Substitutions in an antibody Fv directed at the carrier domain of tyrocidine synthase 2

The binder covers a surface of helices and connecting loops on the carrier domain of Brevibacillus parabrevis tyrocidine synthase 2. VH lies mainly over hydrophobic side chains, while VL meets a glycine-rich loop and the charged residues around it.

Target sequence: APQTELEQLLAGIWADVLGIKQVGTQDNFFELGGDSIKAIQVSTRLNASGWTLAMKELFQYPTIEEAALRVIPNS

Starting Fv: VH: QITLKESGPTLVKPTQTLTLTCTFSGFSLSDADFFISWIRQPPGKALEWLASIFPEDIELYNPSLKSRLTVTKDTSKNQVVLTMTNMDPVDTATYYCARMEISYREYWGQGTLVTVSS VL: DIQMTQSPSSLSTSVGDRVTITCRASQDVHRLFAWYQQKPGKAPKLLIYDASSLASGVASRFSGSGSGTDFTFTISSLQPEDVATYFCQQSGRGVTTFGQGTKLEIK

Predicted starting complex, target first:
């Protein structure tokens, strides 16, 4: 289960973009049905929320617990 | 109005390198809500995805062709360039570039037929 | 690599008929599946994405269903302008793969 506010935010965005009800922190984005378009949608939604995750980081670190360590604030 | 147009040679000899340019109007390649794909279609046959270039210059290639392909973009010229090495007659196809939006709207060029023949 | 088996390869039927085309992926692609229409001399046009979502501006007689490995495309009532070749497409696992196509003609 997501344990930080940032992990909770990522899990919510992933669930919404992937069209599923919930995402575990060790679930792989691409194994849940993510693709390149959905990765851009995640990046865009996260940016609108004040955070940045580079797409290359999502490809390299495709779980919530990994990706959360790569997220930085926009400002 | 968004448009894409493929340009390059229409006849290439076996072993030569093909360079195709996709030129865009009506949008900027610096925008981040789309990616550009190259797709080809041999006459009467299925579409074959070649390569895509995404924001942050992330490049994906068809694994069966990866050693022969390079995709690059030139934001200042509003162009994406595909290079394919060691052309063979089986590579004869219509080559398309396309803008793929995160909203699932797609804009395709008209395509350019490339014939590989001695 | 994911293989796509599309059937039938060609189909000839009458205006007003229901048309069904199927596609099978060799591996689970979830709902990362699309259907395209291509008319002679034209670029392909996206009709259906995410297995069942209708693309903008596409007539409601077109529909798609399925998830995982088995996908179906339907035209509820064939119109003369629907003469075309139809392709399925999967986009999972970082790779895009198209089916061989179904050539649809009117008797």
């Amino acid at each position: 289960a997501p344990q930080t506010e940032l992990e909770q935010l990522l899990a919510g965005i992933w669930a919404d973009v992937l069209g599923i009800k919930q995402v575990g922190t060790q679930d792989n984005f691409f194994e849940l049905g993510g693709d390149s378009i959905k990765a851009i949608q995640v990046s865009t939604r996260l940016n609108a929320s004040g955070w940045t995750l580079a797409m290359k980081e999502l490809f390299q670190y495709p779980t919530i617990e990994e990706a959360a360590l790569r997220v930085i604030p926009n400002s | 109005q968004i448009t894409l147009k493929e340009s390059g040679p229409t006849l290439v000899k076996p072993t030569q390198t093909l360079t195709l340019t996709c030129t865009f109007s009506g949008f900027s390649l610096s925008d981040a809500d789309f990616f550009i794909s190259w797709i080809r279609q041999p006459p009467g046959k299925a579409l074959e995805w070649l390569a895509s270039i995404f924001p942050e210059d992330i490049e994906l290639y068809n694994p069966s062709l990866k050693s022969r392909l390079t995709v690059t973009k030139d934001t200042s010229k509003n162009q994406v360039v595909l290079t394919m090495t060691n052309m063979d007659p089986v590579d004869t196809a219509t080559y398309y570039c396309a803008r793929m939006e995160i909203s699932y709207r797609e804009y395709w060029g008209q395509g350019t037929l490339v014939t590989v023949s001695s | 690599d994911i293989q796509m088996t599309q059937s039938p390869s060609s189909l000839s039927t009458s205006v007003g008929d229901r048309v069904t085309i199927t596609c099978r992926a060799s591996q689970d692609v979830h709902r990362l599946f699309a259907w395209y229409q291509q008319k002679p001399g034209k670029a392909p046009k996206l009709l259906i994405y995410d297995a069942s979502s209708l693309a903008s501006g596409v007539a409601s007689r077109f529909s798609g269903s399925g998830s995982g490995t088995d996908f179906t495309f339907t035209i509820s009532s064939l119109q003369p302008e629907d003469v075309a070749t139809y392709f399925c497409q999967q986009s999972g696992r970082g790779v895009t793969t198209f089916g061989q196509g179904t050539k649809l003609e009117i008797k």

All structures and effects on binding are computational predictions, not measurements. Numbering is sequential along each chain; binder residues carry VH or VL, and unprefixed residues belong to the target. Each variant is built on and compared with the reference, the best design so far.

(1) In the VH E56→L/VL H30→S variant, predicted recognition of the target is far poorer. In the reference, VH E56 in CDR-H2 hydrogen-bonds to the M55 backbone, and VL H30 in CDR-L1 to the E31 backbone. The variant cannot be placed reliably on the target, so its contacts cannot explain the loss. Neither substitution is kept.

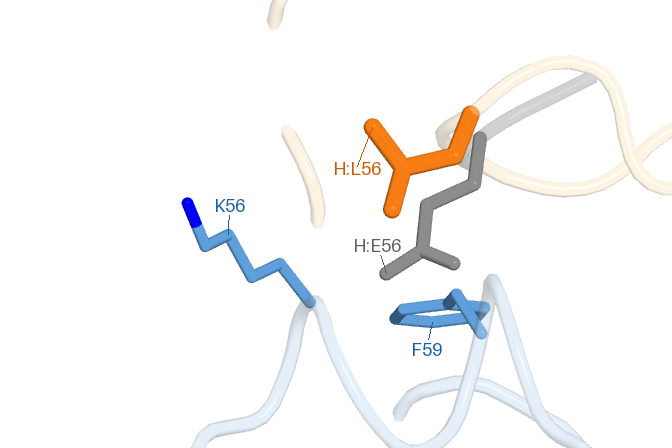
VH E56→L near K56 and F59, with the old binder overlaid on the new pose, the old side chain gray, the new one orange and target residues blue. Dashes in these pictures mark polar contacts in a single prediction; the text counts only contacts that most of the models share.

(2) The modeled complex suggests that VH E56→I/VH I58→Y leaves binding about the same. VH I56 gives up the backbone hydrogen bond and makes no stable contact. Nearby, VH Y58 retains K56 and F59 but loses M55. New contacts from VH F35 to S36 and I40, and from VL R93 to F30, may compensate. The starting design remains the reference.

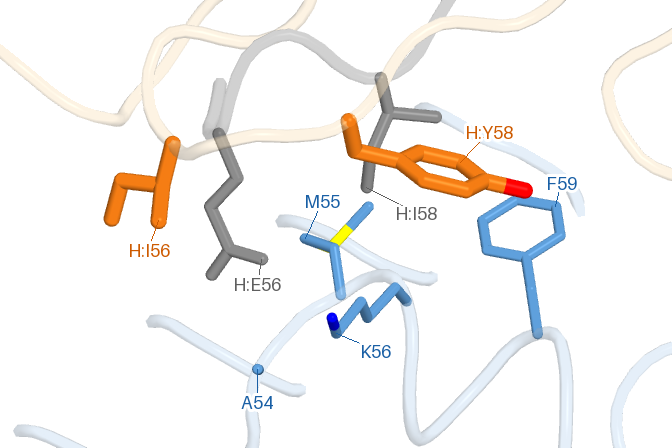
VH E56→I/VH I58→Y beside A54, M55, K56 and F59.

(3) The binding prediction for VH D33→N/VL L32→N is essentially no change. VH residue 33, in CDR-H1, only grazes I40 in either form. In CDR-L1, VL N32 replaces leucine's packing against G33 and K38 with hydrogen bonds. Possibly offsetting this, VH Y104 loses its bond to K38, and VL D50 comes close to the like-charged D35. The pair is dropped.

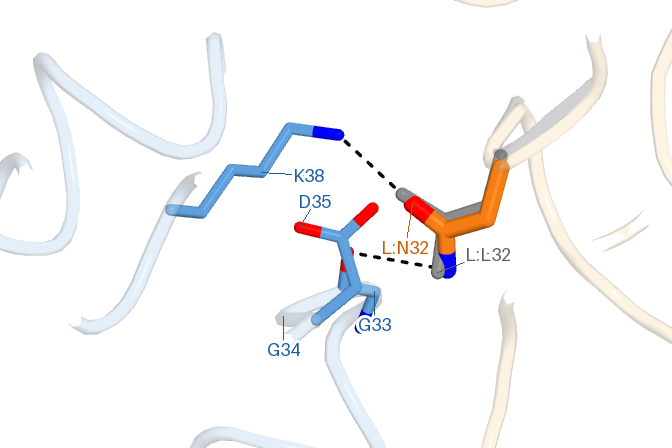
VL L32→N with G33, G34, D35 and K38.

(4) Against the reference, VH I58→F/VL L32→N is predicted to give a far better binder. VH F58 meets M55, K56 and F59 as isoleucine did, but its broad ring may fill this patch better. VL N32 bonds to the G33 backbone, while VH E56 loses its bond to M55. The extra contacts of variant 2 reappear. Neither substitution is tested alone, so the gain belongs to the pair, and both are carried forward.

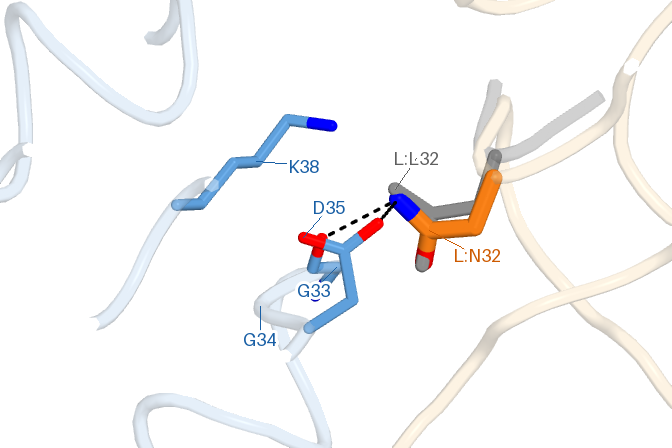
VL L32→N beside G33, G34, D35 and K38.

(5) The VH E56→D/VH E101→D variant is expected to associate more readily than the reference. Where glutamate only skimmed A54 and M55, VH D56 rests against M55 and hydrogen-bonds to its backbone, suggesting that the shorter acid fits better here. VH F54 also gains F59. VH residue 101, in CDR-H3, stays marginal to I37, though its contribution cannot be excluded. Both substitutions are kept.

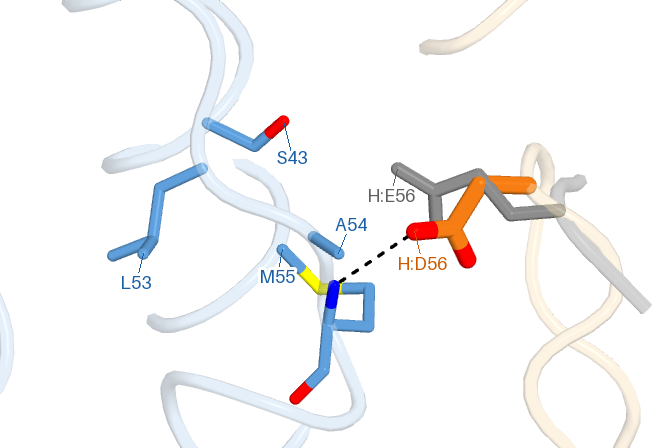
VH E56→D among S43, L53, A54 and M55.

(6) VH F34→K/VH F54→E seems to do little to predicted binding. VH K34 loses a faint contact with I40. VH E54 trades the ring's packing against S36, I40, M55 and F59 for a hydrogen bond to S36. That bond, with a new contact between VH I102 and I37, may make up for the lost nonpolar surface. The reference stands.

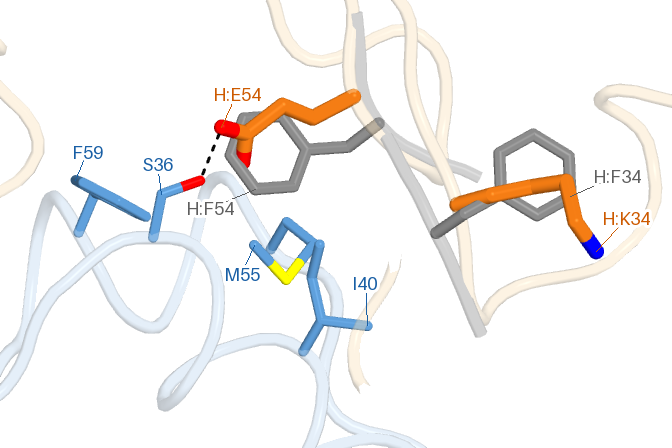
VH F34→K/VH F54→E with S36, I40, M55 and F59.

(7) With VH F54→L/VL N32→E, modeled recognition is about the same. The smaller VH L54 keeps M55 and F59 but lets go of S36 and I40. VL E32 exchanges hydrogen bonds to G33 and D35 for packing and a salt bridge to K38. Its charge also sits near D35, so attraction and repulsion may cancel. Neither is adopted.

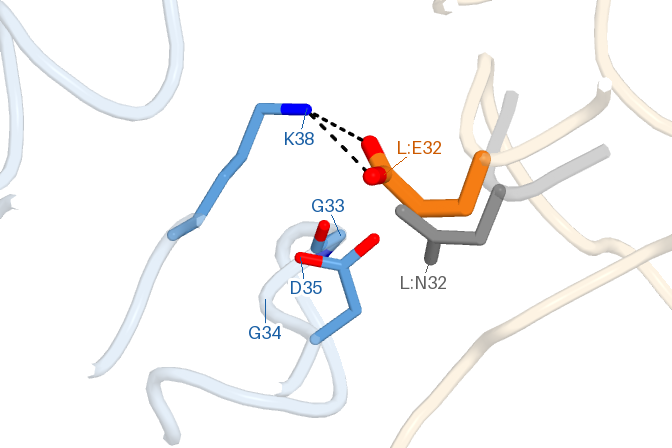
VL N32→E facing G33, G34, D35 and K38.

(8) The modeled complex suggests that VH F35→L/VL T96→P tightens binding slightly. VH L35 in CDR-H1 covers S36, I37 and I40, as phenylalanine did. VL residue 96 in CDR-L3 has no lasting target contact before or after, and VL N32 shifts its packing from D35 to G33. These contacts do not explain the small gain. The variant becomes the reference.

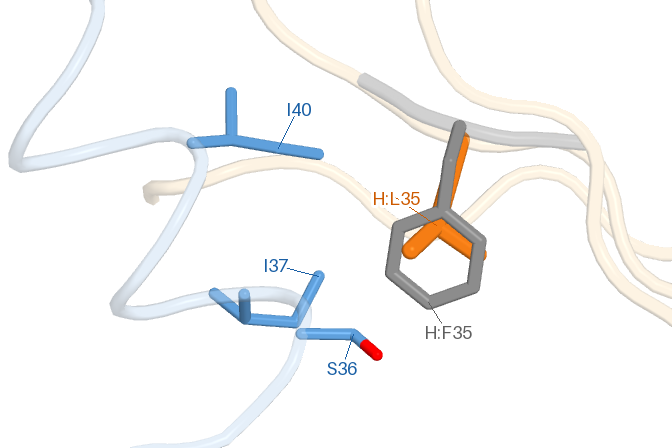
VH F35→L against S36, I37 and I40.

(9) For VH A32→M/VH I102→T, the computed call is no appreciable change in binding. VH residue 32 stays at the fringe of I40 and T44. In CDR-H3, VH T102 preserves the packing against I40 and Q41, plausibly because threonine is β-branched like isoleucine, and its backbone still bonds to Q41. The reference is retained.

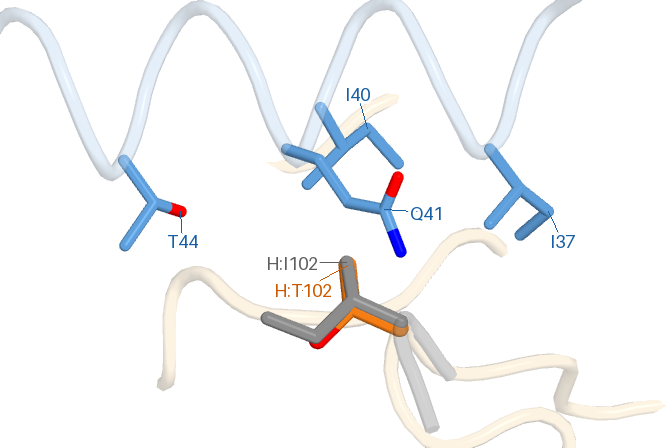
VH I102→T alongside I37, I40, Q41 and T44.

(10) Relative to the reference, VH F54→M/VL H30→W is predicted to leave a comparable binder. Flexible, nonpolar VH M54 keeps S36, I40 and M55 but loses F59. VL W30 lies over E31, L32 and G33 without histidine's hydrogen bond to the E31 backbone. The preserved packing may suffice at both sites. Neither is carried forward.

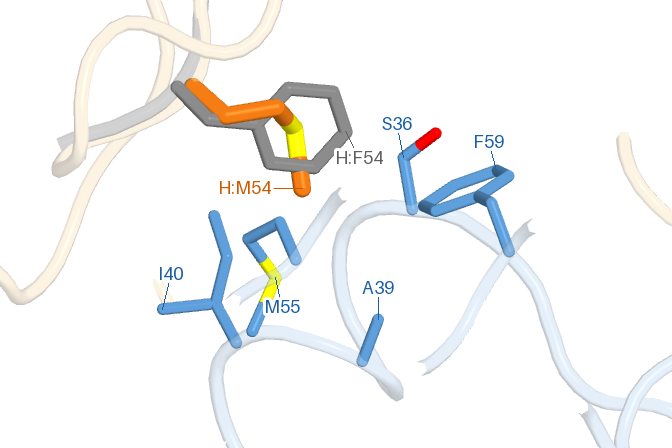
VH F54→M among S36, A39, I40, M55 and F59.

(11) The VH F54→Q/VH I102→Y variant is expected to associate less readily. Of the phenylalanine's partners, polar VH Q54 retains only M55. VH Y102 keeps its backbone bond to Q41, but its side chain lies against T44 instead of I40 and Q41. Withdrawing both side chains from I40 together may account for the loss. The pair is discarded.

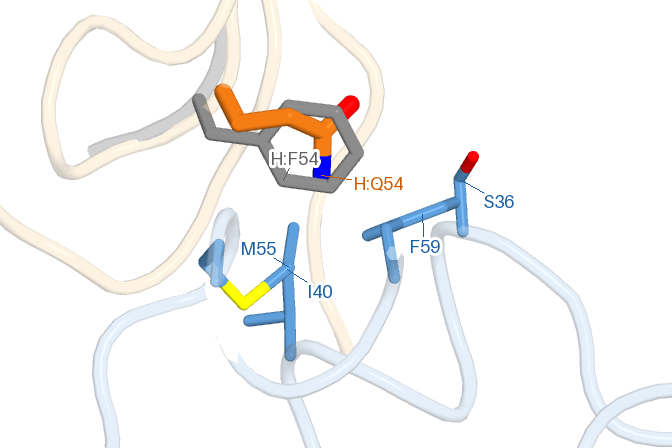
VH F54→Q with S36, I40, M55 and F59.

(12) VH D33→Y/VH D56→Y appears to hurt predicted binding. VH Y33 only brushes I40 and T44. VH Y56 loses both the packing and the backbone hydrogen bond that aspartate made with M55. A bulky ring may suit this site poorly, although variant 2 loses the same bond without a net penalty. The reference stays.

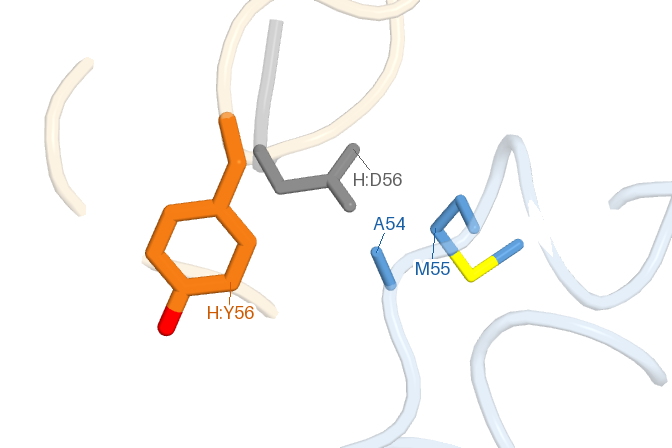
VH D56→Y near A54 and M55.

(13) In the VH A32→K/VH M100→I variant, predicted recognition is about unchanged. VH K32 remains peripheral, like alanine. VH I100 in CDR-H3 turns a glancing contact with I37 into hydrophobic packing, while VH L35 loses S36, perhaps an even exchange. Neither substitution is kept.

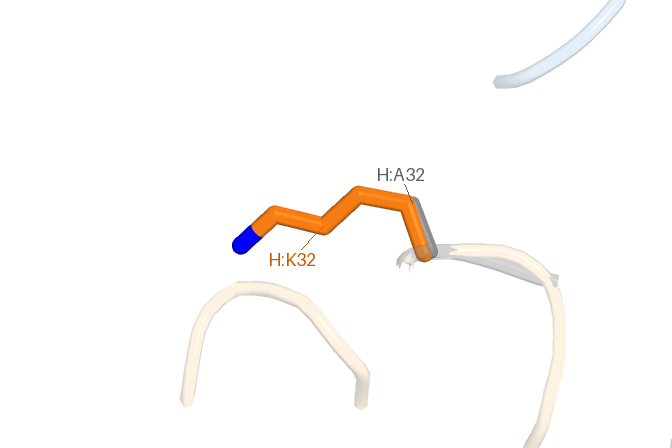
VH A32→K, with no target residue close enough to be drawn.

(14) Modeling suggests that VH L35→I/VH I102→D loosens binding slightly. VH I35 holds I37 and I40 but loses S36. VH D102 keeps only the backbone bond to Q41, and a short, charged side chain is probably a poor partner for I40. Either substitution could contribute, and both are dropped.

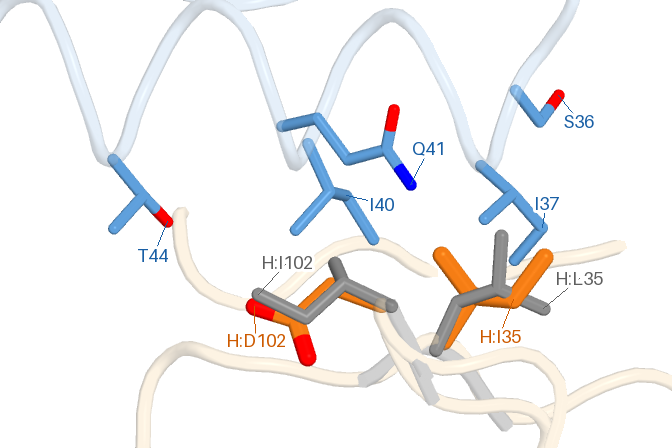
VH L35→I/VH I102→D with S36, I37, I40, Q41 and T44.

(15) The binding prediction for VH F34→W/VH I102→R is little change. VH W34 stays marginal to I40. VH R102 keeps the backbone bond but moves its packing from I40 and Q41 to T44. VH L35 and VH P55 also lose contacts, perhaps balanced by VH M100 meeting I37 and VH Y104 bonding to D35. The reference is unchanged.

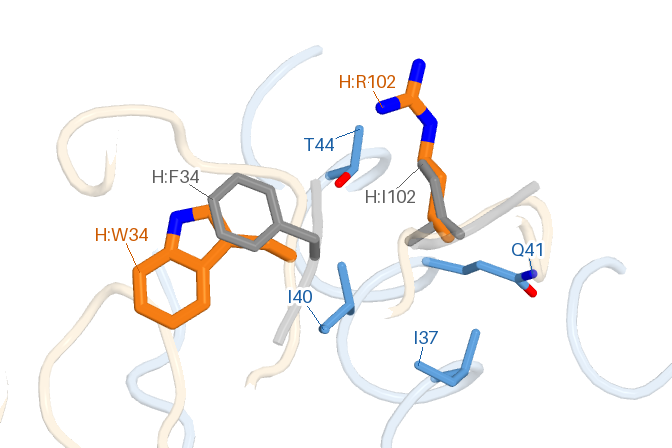
VH F34→W/VH I102→R with I37, I40, Q41 and T44.

The best design overall is variant 8, which carries VH F35→L/E56→D/I58→F/E101→D and VL L32→N/T96→P. Its interface is modeled with confidence, and it is predicted to bind far better than the start.

Final Fv: VH: QITLKESGPTLVKPTQTLTLTCTFSGFSLSDADFLISWIRQPPGKALEWLASIFPDDFELYNPSLKSRLTVTKDTSKNQVVLTMTNMDPVDTATYYCARMDISYREYWGQGTLVTVSS VL: DIQMTQSPSSLSTSVGDRVTITCRASQDVHRNFAWYQQKPGKAPKLLIYDASSLASGVASRFSGSGSGTDFTFTISSLQPEDVATYFCQQSGRGVPTFGQGTKLEIK

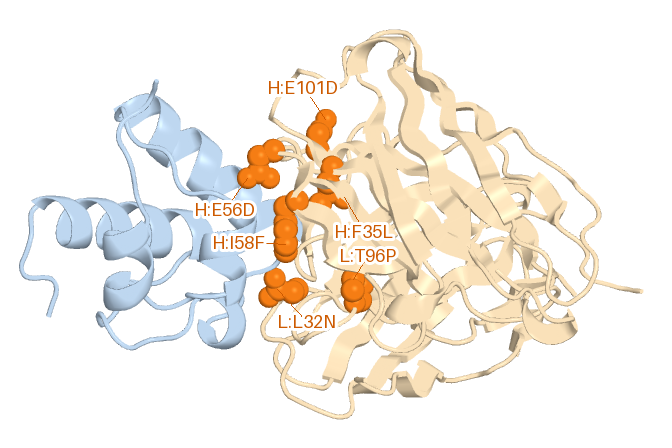
The final complex, with the target pale blue, the binder pale orange and side chains that differ from the start as orange spheres.

Because every variant pairs substitutions, preferences at single positions are inferences. Around M55, K56 and F59, the predictions favor phenylalanine at VH 58 and a short hydrogen-bond acceptor, aspartate, at VH 56. Along the helix bearing I37, I40 and Q41, they favor leucine at VH 35 and isoleucine or threonine at VH 102, whose backbone bonds to Q41; arginine is also tolerated there. VH F54 spans both patches, although leucine, methionine and even glutamate appear in comparable designs.

Around G33, D35 and K38, the favored design supplies polar partners: VL N32 for the loop, VL S91 for D35, and VL D50 and VH Y104 for K38, the last three never varied. A ring at VL 30 covers E31 to G33. The predictions disfavor leucine at VH 56 with serine at VL 30, tyrosines at both VH 33 and VH 56, glutamine at VH 54 with tyrosine at VH 102 and, mildly, isoleucine at VH 35 with aspartate at VH 102.